# Mutating a nanobody against a DUF4890 domain-containing protein

The target was a DUF4890 domain-containing protein from an unclassified Sphingobacterium.

Target sequence: MKKLLSIAFAAALTVGVASAQETKPAERDYFIAKNVTESIVKSLTEKLALTKPQQDSIAKHVLISAKQETDILEAQGVAIKTKREQQEANLKARTAKVKTFLTKEQLDKWAKISKEEEEEEN

Starting nanobody, numbered sequentially along the chain: QVQLAESGGGLVQAGGSLRLSCAASGRTSDLYRMGWFRQAPGKERDFVAGISVLDGDTYYADSVKGRFTITRDNYKNTLYLQMDSLKPEDTAVYYCKGLEFRLRDVTPLPVWGQGTLVTVSS

All structures and changes in binding were computed predictions, not measurements.

1. With R104Y in place in the binder's CDR3, predicted binding was weaker than for the starting design. R104 had formed a salt bridge with target E121 and a backbone hydrogen bond to target E117. The tyrosine variant could not be placed reliably on the target, but losing a positive charge beside this acidic stretch of helix was a plausible cause. The starting sequence remained the working design.

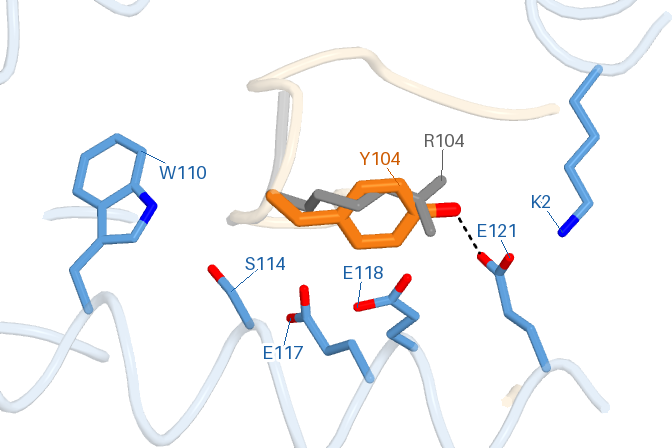
R104Y, with the old side chain gray and the new one orange, and target residues including E117, E118 and E121 blue. In every panel, a dashed line is a polar contact in that particular model; the text goes by what most predictions agree on, which may be fewer bonds.

2. Between the working design and a variant carrying R27N and F101H, the better predicted binder was the working design. R27 in CDR1 had paired with target E120, while F101 in CDR3 had rested against target I40, S43, L44 and K47. The mutations removed a charge and made a hydrophobic ring more polar. Either could have been responsible, and no dependable model of the complex emerged to show the new contacts.

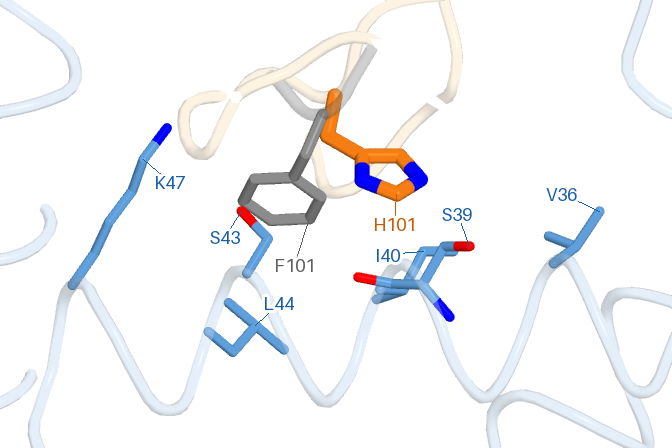
F101H, with target residues including I40, S43, L44 and K47.

3. Together, D30G and R104E amounted to a predicted loss for binding. D30 in CDR1 had mixed surroundings, forming a salt bridge with target K47 while lying near the like-charged target E46. Glycine removed that charge, and glutamate at binder position 104 reversed the one that had paired with target E121. The variant's placement was uncertain, and the two effects could not be separated.

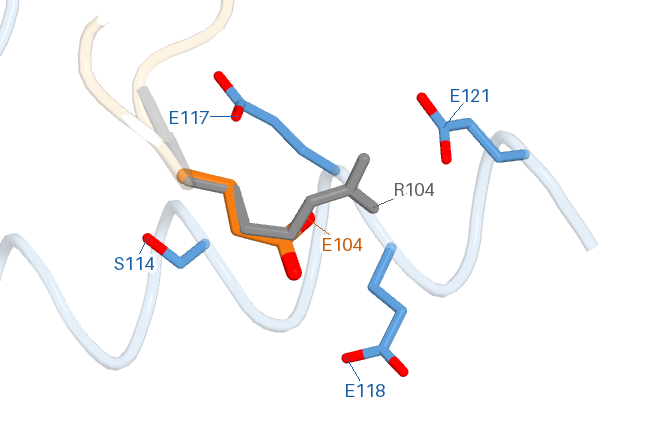
R104E, with target S114, E117, E118 and E121.

4. The variant carrying R104E alone behaved as a compromised binder in the prediction, again without a well-defined binding mode. Glutamate would be expected to repel target E117 and E121. Since neutral tyrosine had also fared poorly, the simplest inference was that this position benefited from arginine's positive charge.

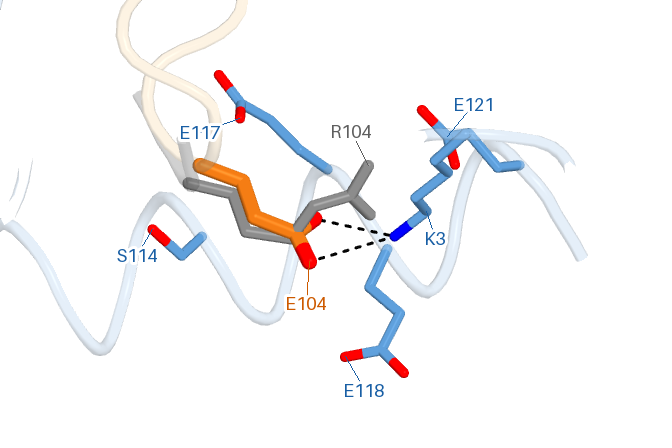
R104E, with target residues including S114, E117, E118 and E121.

5. Introducing T107E into CDR3 lowered the binder's predicted affinity. T107 had lain against target L91, and the variant's contacts could not be established. A carboxylate is costly to strip of water beside a leucine, which may have explained the loss. The working design was still the starting sequence.

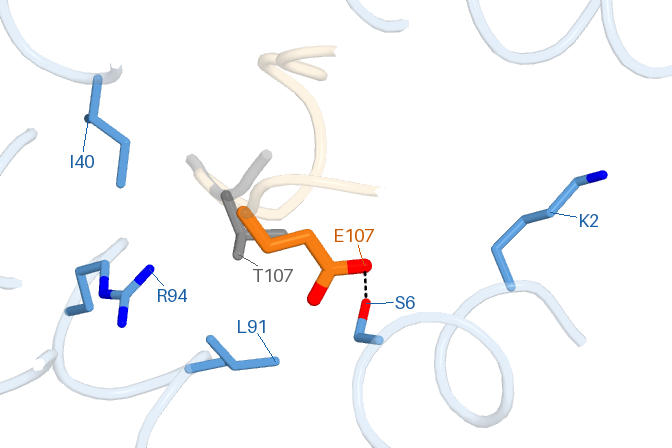
T107E, with target residues including I40, L91 and R94.

6. The net result of P108V in CDR3 was greatly improved predicted binding. Proline had packed against target V36 and I40, whereas valine only grazed target S6, A10 and I40. The binder also moved, so that its Q1 gained a backbone hydrogen bond to target E120, its R27 a salt bridge with target E116, and its R33 contact with target L13. Binder D55 escaped the like charge of target E38, although binder S52 lost its hydrogen bond to that residue and binder M34 left target N35. Valine's own contacts hardly explained the gain; releasing proline's backbone constraint may have let the loop settle differently. P108V entered the working design.

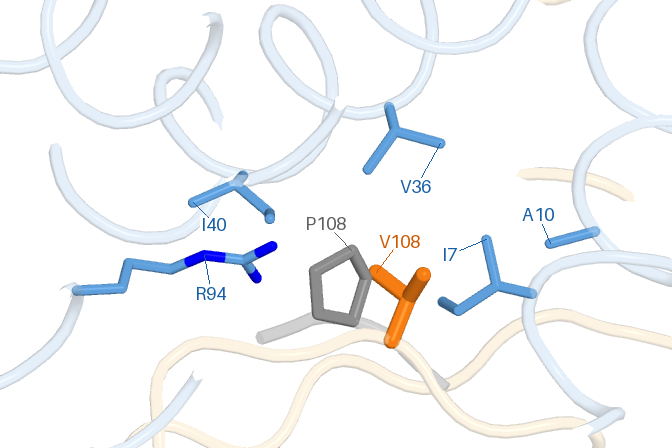
P108V, with target residues including A10, V36 and I40.

7. With R33K in CDR1 and E100R in CDR3, modelled binding was stronger than for the working design. R33 had touched target L13, T14 and N35; in the repositioned complex, K33 lay against target F9 and hydrogen-bonded to target N35 and S39. E100 had lacked a steady partner, while R100 formed a salt bridge with target E121. Trading a negative charge for a positive one plausibly suited that acidic region, but neither mutation was tested alone. Both were carried forward.

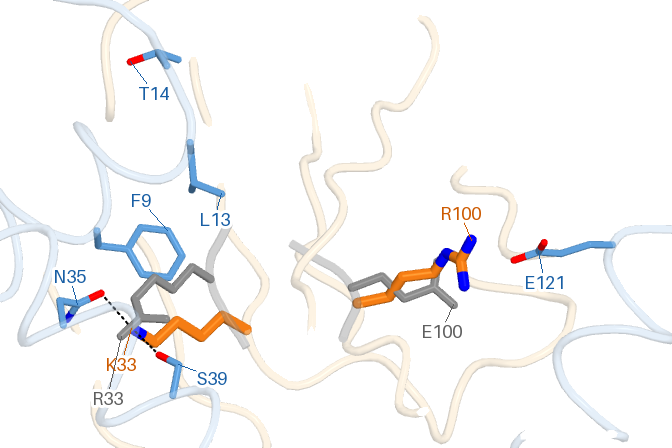
R33K and E100R, with target residues including F9, N35, S39 and E121.

8. Of the working design and a variant with L103M and V106Q in CDR3, the working design was predicted to bind far better. M103 kept leucine's contacts with target L48, W110, I113 and E117 and added target L44 and K47. Q106 still touched target R94 and W110, but lost valine's backbone hydrogen bond to R94 and its packing against target T95. The binder shifted, and its framework lost contacts with target A10, L13 and T14. A longer, polar glutamine may have fitted poorly in valine's place, though methionine could have shared the blame.

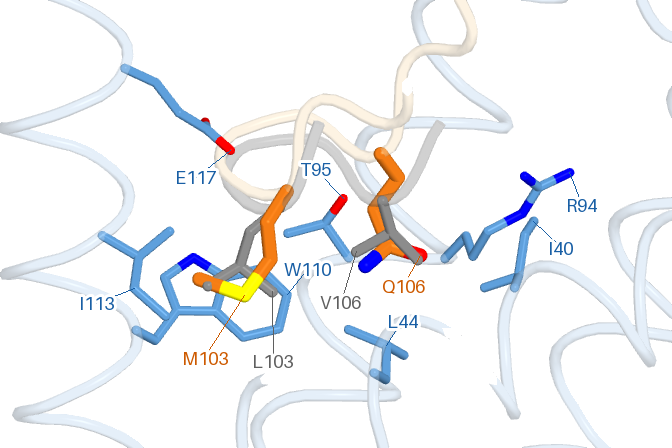
L103M and V106Q, with target residues including L44, R94, T95, W110 and I113.

9. Y59F in CDR2 made essentially no difference to predicted binding. Tyrosine had touched target L5, while phenylalanine, lacking the hydroxyl, found no steady partner. The framework contacts with target A10, L13 and T14 disappeared here too, suggesting that their loss alone had not caused the previous design's large decline. Y59 was retained.

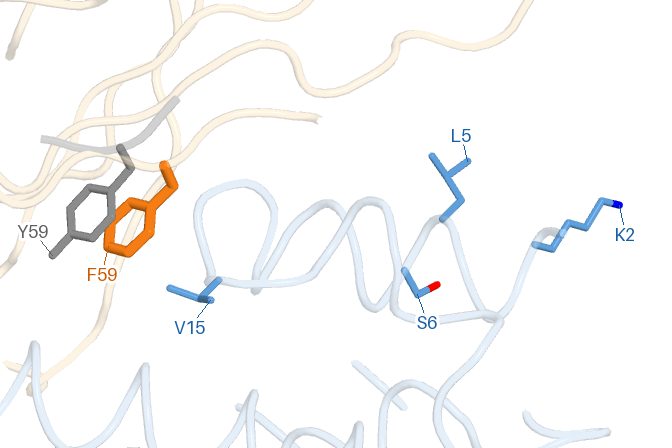
Y59F, with target K2, L5, S6 and V15.

10. Variant F101Y was modelled as a poorer binder than the working design. Both rings packed against target I40, S43, L44 and K47, so the local contacts did not explain the result. The added hydroxyl may have been unwelcome on this largely hydrophobic patch. Elsewhere, binder R27 approached the like-charged target K47, binder V106 gained contact with target I40, and binder F37 left target T14.

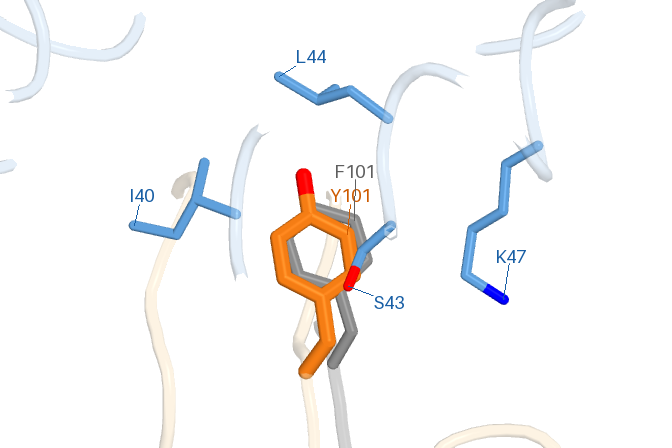
F101Y, with target I40, S43, L44 and K47.

11. Introducing R27Y and Y59Q left predicted affinity about the same. Y27 still lay against target E120 but lacked arginine's salt bridges to target E116 and E120, and Q59 gave up the contact with target L5. As the binder shifted, its D30 lost both a salt bridge with target K47 and an unfavorable approach to target E117. These interactions were apparently dispensable or offset one another, and neither mutation was kept.

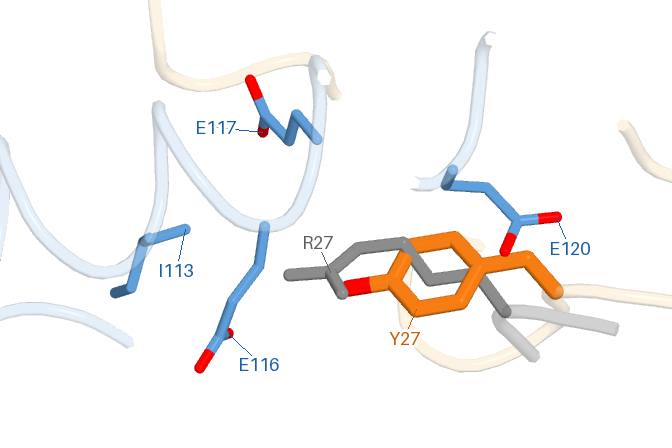
R27Y, with target I113, E116, E117 and E120.

12. The upshot of R100K was essentially unaffected binding in the prediction. Arginine's salt bridge with target E121 vanished, and lysine made no lasting contact. That bridge therefore seemed unlikely to explain the gain in design 7, which may have come from K33 or from removing the binder's E100. R100 stayed.

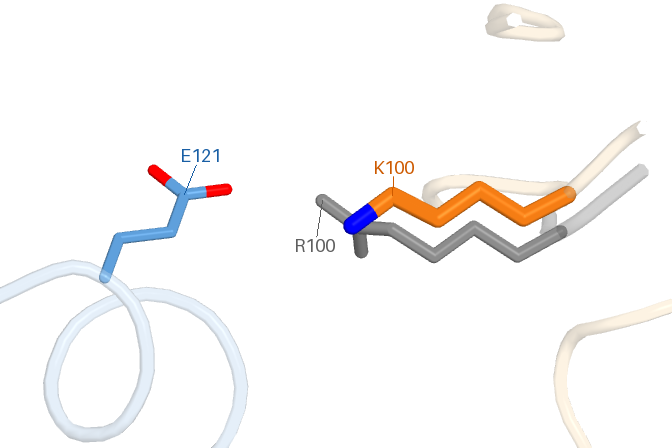
R100K, with target E121.

13. With T107V in place, computed binding was about the same as for the working design. Valine, similar to threonine in size and branching, preserved the packing against target L91. Read alongside T107E, this suggested that the site suited a compact, uncharged side chain and did not need the hydroxyl. T107 was retained.

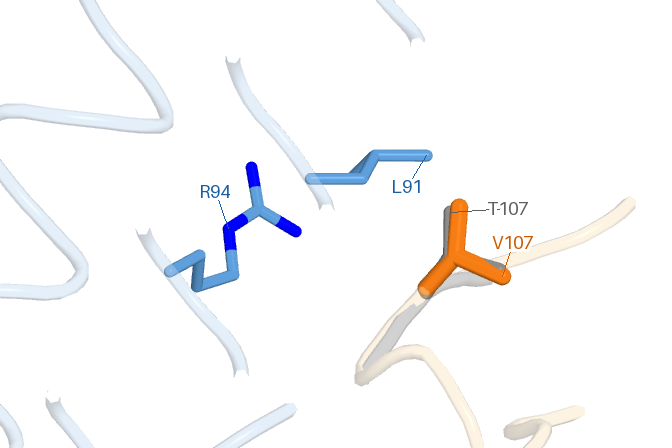
T107V, with target L91 and R94.

14. Between the working design and its M34T variant in CDR1, the variant was by far the better predicted binder. Methionine had only brushed target F9, whereas threonine packed against target N35. The binder shifted again: its D30 gained a hydrogen bond to target S43 and exchanged one acidic neighbor, target E117, for another, E46, while its Y32 gained contact with target K42. Packing of binder R27 against target E120 and of binder F37 against target L13 was lost. The shorter side chain may have let CDR1 sit better along the helix bearing target N35 and S43. M34T joined the working design.

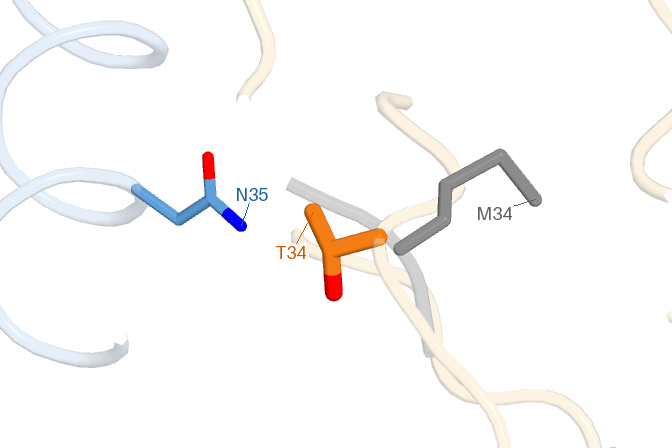
M34T, with target N35 and the old binder laid onto the new pose.

15. The CDR2 pair I51V and S52G was a neutral change for predicted binding. V51 kept isoleucine's backbone hydrogen bond to target N35. S52 had packed against target F31 and K34, while glycine only skimmed these and target N35 and E38. Binder Y32 gained packing against target S43, perhaps offsetting the loss of binder D57's salt bridge with target K34 and binder L99's contact with target N35. The pair was not adopted.

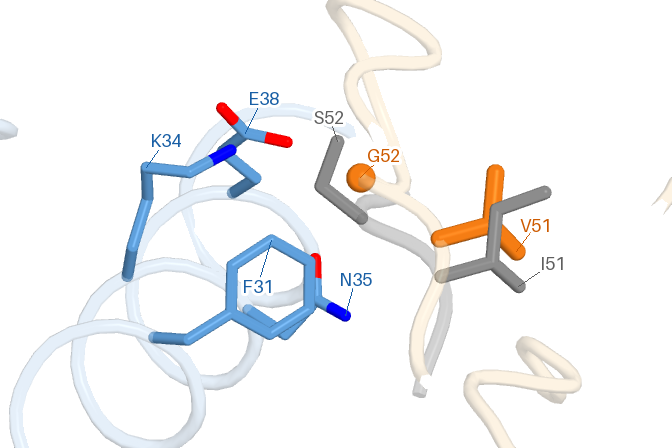
S52G and I51V, with target F31, K34, N35 and E38.

The best design overall was design 14, carrying R33K, M34T, E100R and P108V. It was predicted to bind far better than the starting nanobody, with a confidently modelled interface.

Final sequence: QVQLAESGGGLVQAGGSLRLSCAASGRTSDLYKTGWFRQAPGKERDFVAGISVLDGDTYYADSVKGRFTITRDNYKNTLYLQMDSLKPEDTAVYYCKGLRFRLRDVTVLPVWGQGTLVTVSS

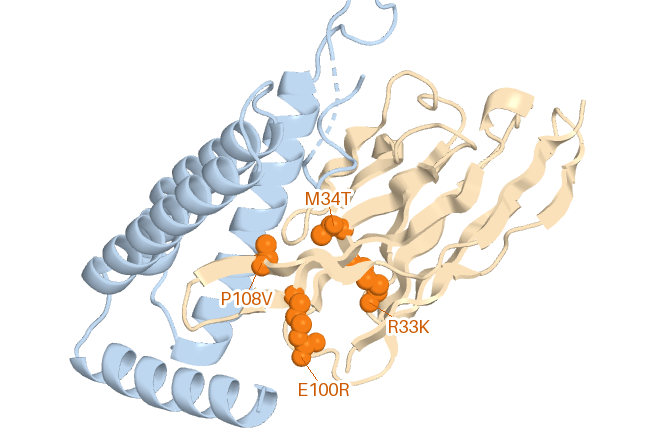
The whole final complex, with the target pale blue, the binder pale orange and side chains that differ from the start as orange spheres.

The predictions favored a CDR3 that combined hydrophobic packing with a well-placed positive charge. They preferred phenylalanine at binder position 101 against target I40 and L44, arginine at 104 beside target E117 and E121, and compact threonine or valine at 107 against target L91. The binder's aliphatic L103 and V106 both met target W110, with V106 also contacting target R94 and T95. CDR1 and CDR2 added packing and polar contacts along the target helix from F31 to K47.

The largest predicted gains came from valine at binder position 108 and threonine at 34, which finally lay against target V36 and N35, respectively; each came with a shift of the binder. K33 and R100 were favored as a pair, while binder positions 27, 51, 52, 59 and 100 tolerated the substitutions tried in later designs. The predictions argued against removing the positive charge at binder position 104, placing glutamate at 107, adding a ring hydroxyl at 101, or combining L103M with V106Q or R27N with F101H.